# A minibinder against TsaE

The target is the tRNA threonylcarbamoyladenosine biosynthesis protein TsaE from an Elusimicrobiota bacterium.

Target sequence: MPPRRFTSRSEQKTMALAKKILDICMTKNIRLILLSGNLGSGKTVFVRGLAKAMGVKRPVKSPSFVLIQEYQGAKANLVHADLYRLDKAPDLEGIGLSEYLENPKNIVAIEWAEKLPPAWPIPAKTLTLSFHPGRTNNRRVIHIKTFPLLISKV

Starting binder sequence: MSEKLERVLQQIYTQIVLFGVDPSDKKAVKEISKAHNVDEKEVKKLWKRVAKFVKEEEKEEEED

Backbone model:
């Protein structure tokens, strides 16, 4: 199971968490990672860490104008969405986000996931990460949440 | 557990933890019911179950 809480003191620590999260996603067939938190909270650094762990060769940049960028990795693809500029839910059909999730080779990481329409269909196996400031400027507290834990008890 | 049920539970969980949606939100219940073709009564029942899990999860985080 992933840790519920992770304190990061640096970009390198945030990227190390991304490697651990990727391993869990591959093992448990989790293909959707929802990222929330304020500007500068470390979400894009986390996505760069995912890309590095996946063997992505080209630089990862925020896809703000185009909303979605696809990166080919060694065993899986990274689909990086940044919804910062999204005003309305209808644009999801136009950008093809759901189609990316249908491809089992894709791991989809969504920044500003709180902008998704509430009714948008979400795969059963999802990780939600929320990024919070820590006590000092260099620290971040990352909360990691997933639901499958309740199901395993039954 | 069926994959349909797991998807409904995951979506309710995300509504609570990501969007902060209250279980009494009739719009959210109706939208999930339509999206997954599940009766609203059943969605409300599942929502109460998931909300209890989230509350226990939050209590554990505060103790850390």
């Amino acid at each position: 199971m992933p840790p519920r809480r992770f304190t990061s003191r640096s970009e390198q620590k945030t990227m190390a968490l991304a490697k651990k999260i990727l391993d869990i996603c591959m093992t448990k067939n989790i293909r959707l990672i929802l990222l929330s938190g304020n500007l500068g909270s470390g979400k894009t650094v986390f996505v760069r860490g995912l890309a590095k762990a996946m063997g992505v060769k080209r630089p990862v940049k925020s896809p703000s104008f185009v909303l979605i960028q696809e990166y080919q990795g060694a065993k899986a693809n990274l689909v990086h969405a940044d919804l910062y500029r999204l005003d309305k839910a209808p644009d999801l059909e136009g950008i093809g986000l759901s189609e990316y999730l249908e491809n089992p080779k894709n791991i989809v990481a969504i920044e500003w996931a709180e902008k998704l329409p509430p009714a948008w269909p979400i795969p059963a196996k999802t990780l939600t990460l929320s990024f919070h400031p820590g006590r000092t400027n260099n620290r971040r507290v990352i909360h990691i949440k997933t639901f499958p834990l309740l199901i395993s008890k039954v | 557990m069926s994959e349909k049920l797991e998807r409904v539970l995951q979506q309710i969980y995300t509504q609570i933890v990501l969007f902060g949606v209250d279980p009494s939100d009739k719009k959210a219940v109706k939208e999930i019911s339509k999206a997954h073709n599940v009766d609203e009564k059943e969605v409300k029942k599942l929502w109460k179950r998931v909300a209890k899990f989230v509350k226990e999860e939050e209590k554990e985080e505060e103790e850390d």

Every structure and every judgment about binding here comes from computation, not from experiment.

## Binder helices 3 and 2

The first round changes Glu61 to Thr in the binder's third helix, and the variant scores level with the starting design, which remains the parent sequence. Glu61 forms a salt bridge with target Lys145. Threonine instead rests against target His143, while binder Glu57 gains packing on Lys145. These contacts may offset the lost charge pair.

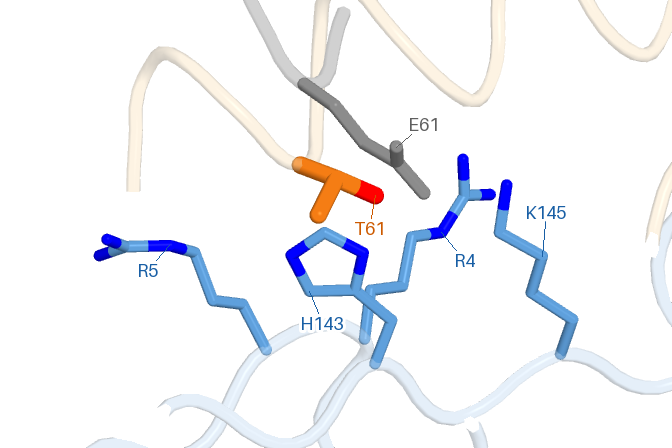
Glu61 to Thr near target Arg4, Arg5, His143 and Lys145, with the old side chain gray, the new one orange and target residues blue. Here and below, any dashes link polar atoms that lie close in one sampled model; a bond that most other predictions lack is treated as absent in the text.

Changing His36 to Tyr in helix 2 is predicted to stabilize the complex greatly, and the variant becomes the parent sequence. Histidine has no lasting target contact, and tyrosine only grazes target Pro121 and Ile122. The benefit may be indirect: binder Arg7 gains a hydrogen bond to the target's Ile122 backbone, and binder Gln10 bonds to the Ala124 backbone and to Thr146.

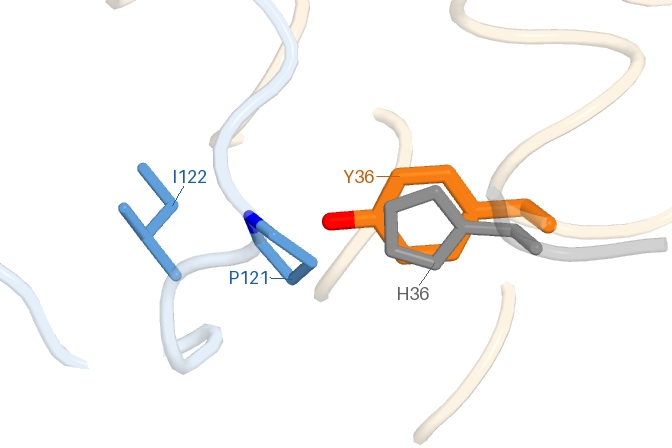
His36 to Tyr beside target Pro121 and Ile122.

## Helix 1 and the end of helix 3

The next round combines Gln10 to Asn, Leu18 to Met and Phe19 to Tyr in helix 1, and scores below the parent sequence. The shorter Asn10 bonds to target Thr126 and the Pro123 backbone, giving up glutamine's bonds to Ala124, Thr146 and Phe147. Met18 adds contact with target Thr128. Tyr19 trades packing on target Leu116 and Pro118 for backbone bonds to Ala113 and Leu116. No single change can be blamed, and none is kept.

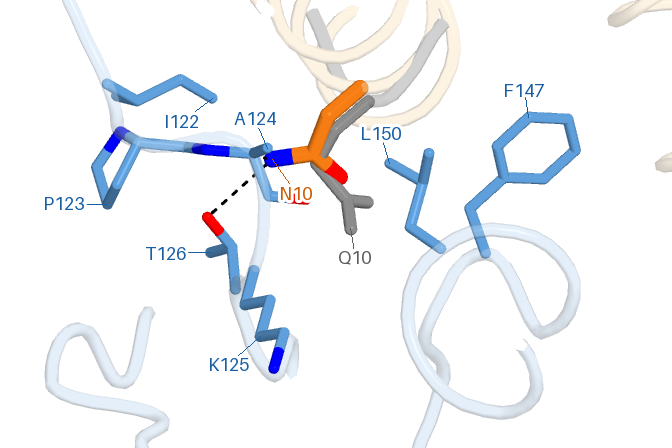
Gln10 to Asn among target residues including Pro123, Ala124, Thr126 and Phe147.

With Glu61 to Ser, the complex is predicted to be destabilized, so glutamate stays. Serine loses the salt bridge to target Lys145 and finds no replacement contact, while binder Gln10 loses its bonds to target Thr146 and Phe147. Serine may be too small to pack as threonine does.

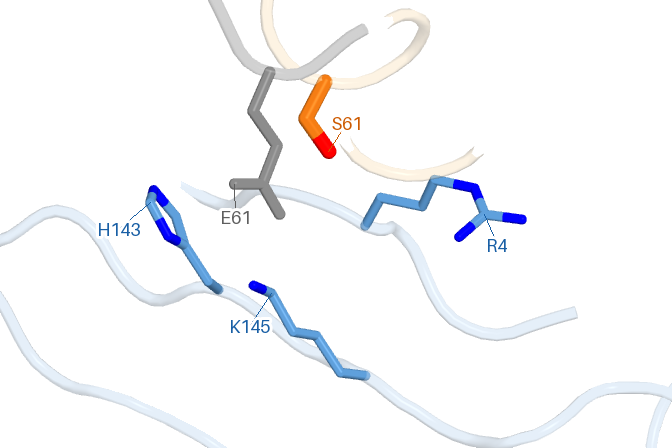
Glu61 to Ser near target Arg4, His143 and Lys145.

Together, Arg7 to Leu, Ala51 to Gly and Glu61 to Leu score far below the parent sequence and are discarded. The variant has no reliable modelled placement. The parent's Arg7 bonds to the target's Ile122 backbone and its Glu61 pairs with target Lys145, neither of which a leucine side chain can do. Ala51 has no regular target contact, but glycine could loosen helix 3. Any of these might contribute.

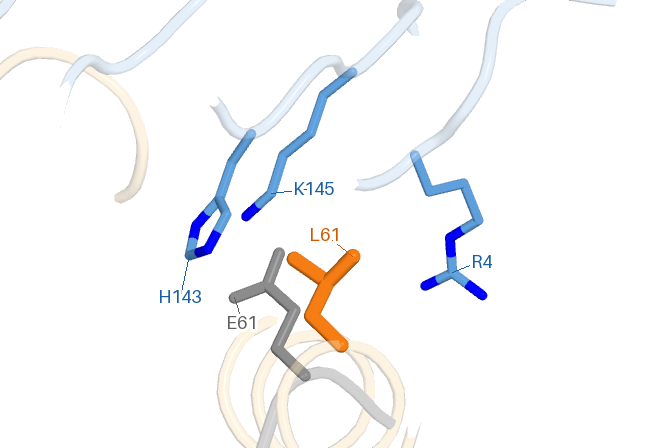
Glu61 to Leu near target Arg4, His143 and Lys145.

Glu6 to Ala, Ala35 to Leu and Glu61 to Leu jointly score above the parent sequence, and all three are carried forward. Position 6 brushes target Ala124 before and after. Ala35 scarcely reaches target Ala119, whereas Leu35 packs against Pro121. Leu61 replaces the salt bridge with contacts across target Pro3, Arg4, Arg5, His143 and Lys145, probably using the nonpolar portions of their side chains. The added packing may outweigh binder Gln10's lost bonds to target Thr146 and Phe147. Credit cannot be divided, but Leu61 alone seems unlikely to explain the previous round.

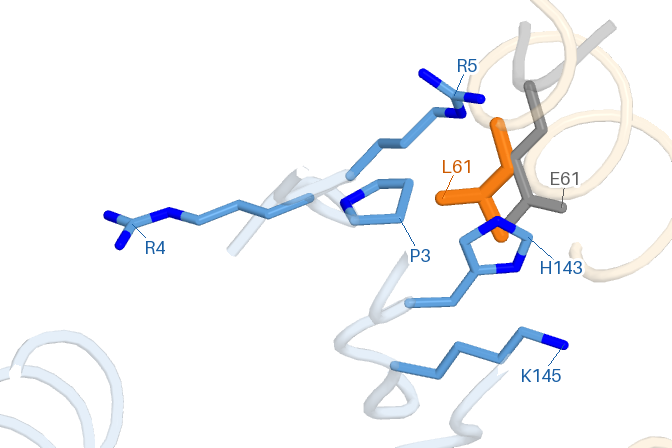
Glu61 to Leu with target Pro3, Arg4, Arg5, His143 and Lys145.

## Aromatic side chains and the binder's surface

Phe19 to Asn, in helix 1, leaves predicted stability about the same and is not adopted. The phenylalanine ring lies against target Glu114, Leu116 and Pro118, while asparagine makes only glancing contact with Glu114. Binder Leu35 gains contact with target Ala119. Either that compensates or the ring contributes little.

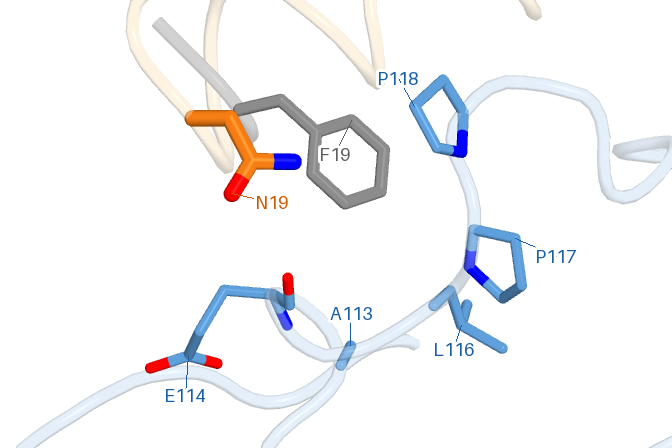
Phe19 to Asn near target Glu114, Leu116 and Pro118.

Also in helix 1, Tyr13 to Trp scores far below the parent sequence, and tyrosine is retained. Both rings pack against target Lys145, Thr146 and Phe147, but only tyrosine bonds to the Thr146 backbone. Binder Glu57 also loses its packing on Lys145. The site appears to need tyrosine's hydroxyl or its narrower shape.

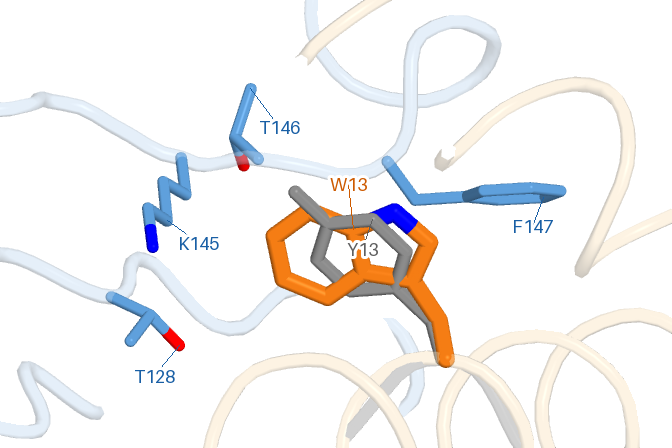
Tyr13 to Trp with target Thr128, Lys145, Thr146 and Phe147.

Lys52 to Glu reverses a charge in helix 3 and scores on a par with the parent sequence, which stands. Neither side chain keeps contact with the target, which probably explains the indifference.

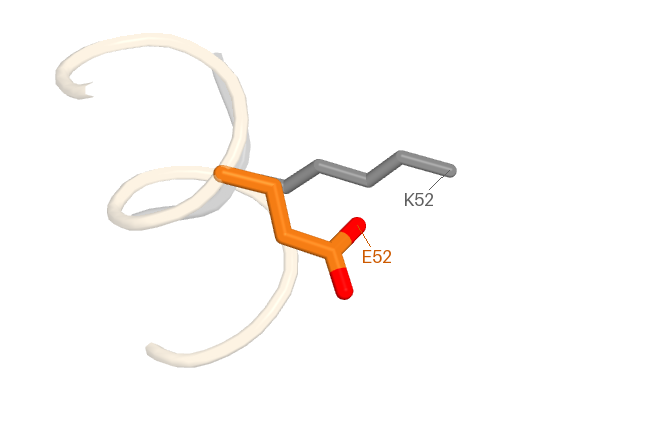
Lys52 to Glu, with no target residue close enough to draw.

## The middle of helix 1 and position 57

A round of Gln11 to Leu, Thr14 to Val and Leu18 to Val is predicted to destabilize the complex severely and is set aside. No dependable binding arrangement emerges. In the parent, Gln11 bonds to the target loop's backbone at Pro118, Trp120 and Ile122, Thr14 packs on Ile122, and Leu18 meets the helical target residues Ala113 and Glu114. Losing the glutamine amide is a plausible cause, though both valines could contribute.

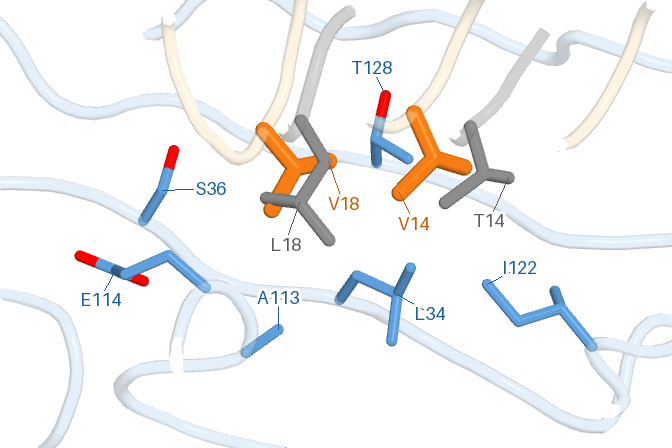
Leu18 to Val and Thr14 to Val near target Leu34, Ala113, Glu114 and Ile122.

On its own, Gln11 to Val scores far below the parent sequence, so glutamine remains. Valine only skims target Trp120 and Ile122, and the backbone bonds disappear. A short hydrocarbon side chain cannot satisfy the loop's polar groups, which suggests that these bonds anchor the binder.

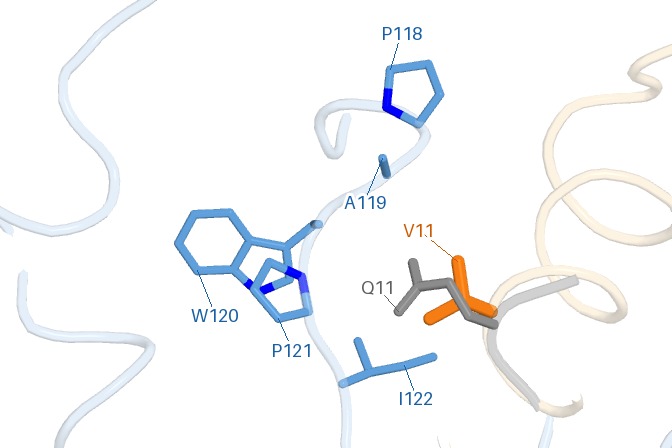
Gln11 to Val beside the target loop from Pro118 to Ile122.

In helix 3, Glu57 to Trp is predicted to destabilize the complex and is dropped. Glutamate packs on target Pro3 and Lys145. Tryptophan keeps Pro3 and reaches Thr146 and Pro148, but leaves Lys145. An acidic side chain may suit this basic neighborhood better than a large ring.

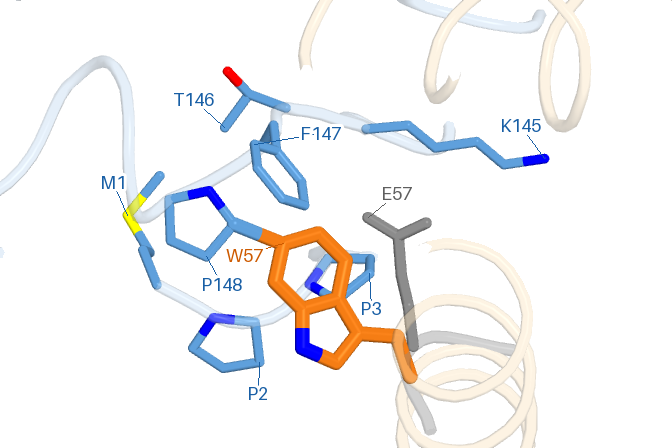
Glu57 to Trp near target Pro3, Lys145, Thr146 and Pro148.

The combination of Gln10 to Met, Leu18 to Lys and Glu57 to Met scores far below the parent sequence, which is kept. The model cannot place this variant with confidence. Met10 lacks the amide that bonds to the target's Ala124 backbone, Lys18 puts a charge where leucine packs on target Ala113 and Glu114, and Met57 removes an acid near target Lys145. Their separate effects are unknown.

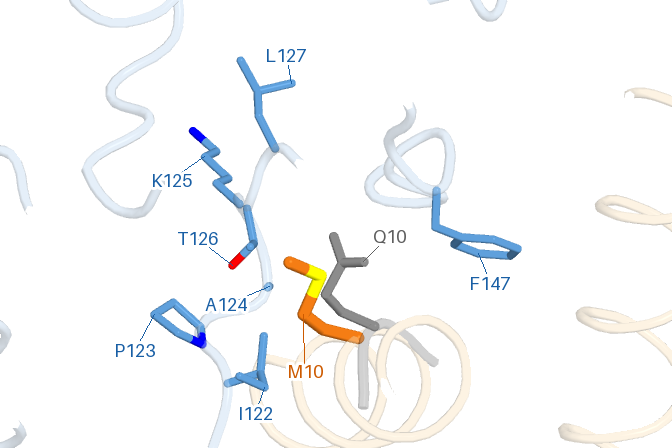
Gln10 to Met, laid onto the earlier design's pose, near target Ile122, Ala124, Thr126 and Phe147.

## Packing against target Phe147 and Pro121

Phe53 to Val, in helix 3, scores above the parent sequence and is carried forward. Both side chains pack on target Phe147 and Pro148. With valine, binder Gln10 gains bonds to target Thr146 and the backbones of Thr126 and Phe147, although binder Glu57 loses its packing on Lys145. The smaller residue may let helix 1 settle into better bonding geometry.

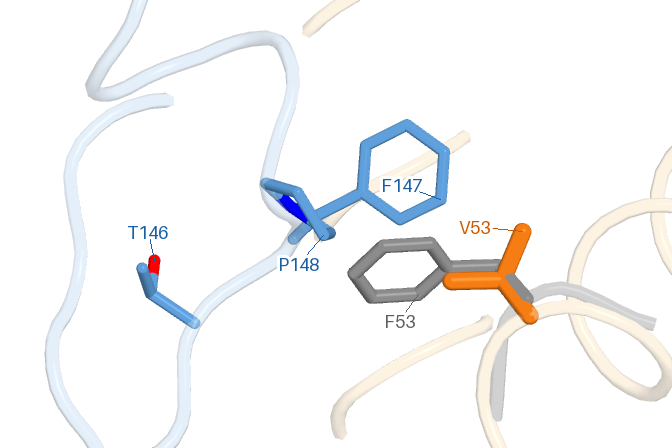
Phe53 to Val beside target Thr146, Phe147 and Pro148.

Trimming further, Val53 to Ala is predicted to destabilize the complex, so valine stays. Alanine still touches target Pro148 but no longer reaches Phe147, and binder Gln10 loses its bonds to target Ala124, Thr126 and Thr146. Of the three sizes tried, the intermediate one seems to fit best.

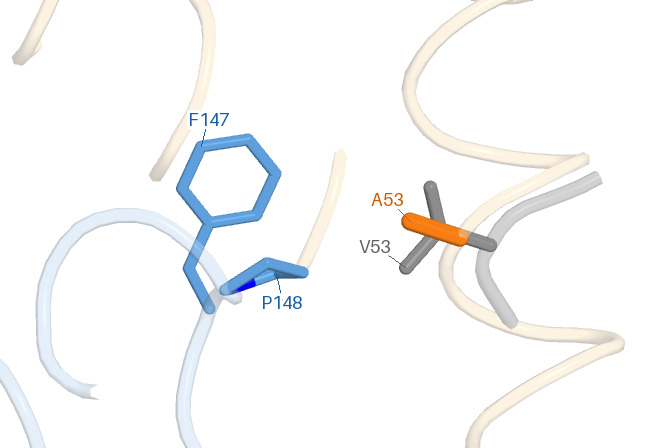
Val53 to Ala beside target Phe147 and Pro148.

Leu35 to Trp, in helix 2, scores far below the parent sequence and is not kept. Both residues contact target Pro121, but binder Gln10 again loses its bonds to target Ala124, Thr126 and Thr146. The bulky ring may shift the binder, although the contacts do not explain the size of the drop.

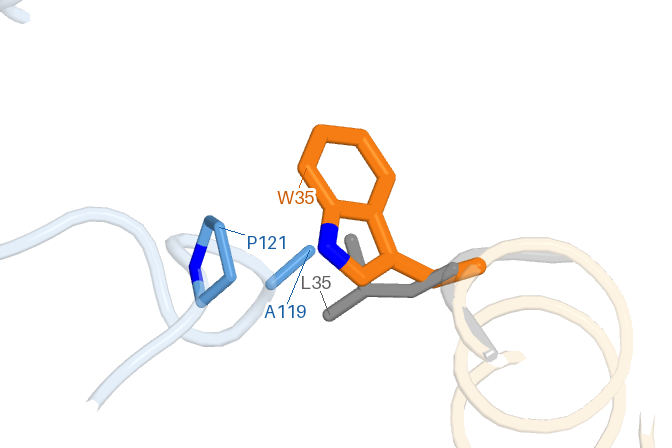
Leu35 to Trp near target Ala119 and Pro121.

## The target's Pro118 loop and amino terminus

Gln15 to Ser in helix 1, paired with Asp64 to Gln at the binder's tail, is predicted to stabilize the complex, giving a new parent sequence. Gln15 packs on target Pro118 and bonds to its backbone, whereas serine hardly touches it. Gln64 retains aspartate's packing on target Arg5 and adds a bond to that residue's backbone. The longer reach may help, but neither change is tested alone.

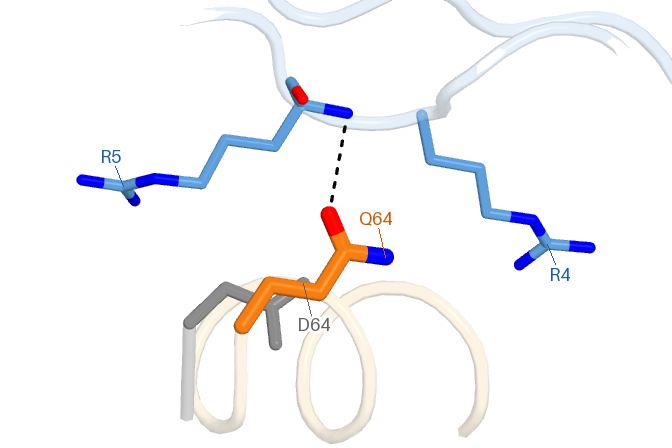
Asp64 to Gln beside target Arg4 and Arg5.

Gln11 to Phe scores far below the parent sequence and is rejected, with no trustworthy placement in the model. A phenyl ring cannot reproduce glutamine's bonds to the backbone of target Pro118, Trp120 and Ile122. Both small and large nonpolar replacements fare badly, pointing to a need for the amide.

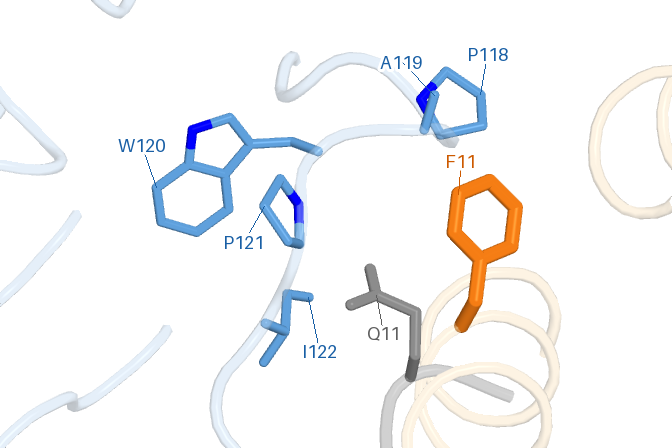
Gln11 to Phe beside the target loop from Pro118 to Ile122.

## The whole interface

The best design scores far above the start and has a confidently predicted interface. It carries Glu6 to Ala, Gln15 to Ser, Ala35 to Leu, His36 to Tyr, Phe53 to Val, Glu61 to Leu and Asp64 to Gln.

Final binder sequence: MSEKLARVLQQIYTSIVLFGVDPSDKKAVKEISKLYNVDEKEVKKLWKRVAKVVKEEEKELEEQ

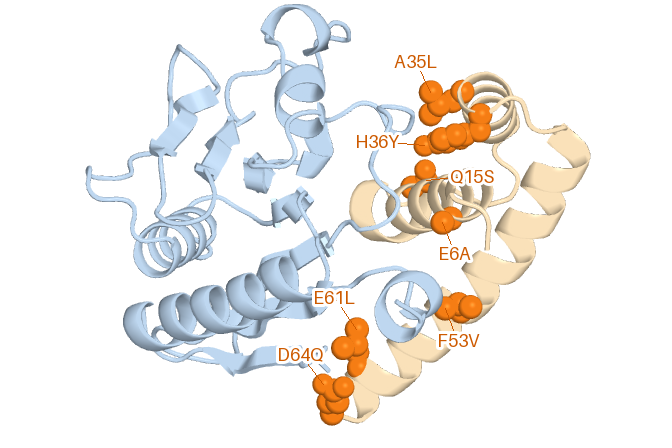
The final complex, with the target pale blue, the binder pale orange and side chains that differ from the start as orange spheres.

The predictions favor a first helix that hydrogen-bonds to the target's backbone. Binder Gln11 holds the loop from Pro118 to Ile122, and binder Tyr13 bonds to Thr146. Binder Arg7 and Gln10 extend this network, although they are changed only in combinations.

Around that core, the predictions favor moderate nonpolar side chains: binder Val53 against target Phe147 and Pro148 and, with less direct evidence, Leu35 against Pro121 and Leu61 against Arg4, Arg5 and His143. They also favor tyrosine at binder position 36, despite its scant direct contact, and glutamate at 57, which pairs with target Arg4 in the final model. Binder positions 19 and 52 tolerate asparagine and glutamate, respectively. The changes to avoid are nonpolar residues at binder position 11, tryptophan at 13, 35 or 57, and side chains as small as alanine at 53 or serine at 61.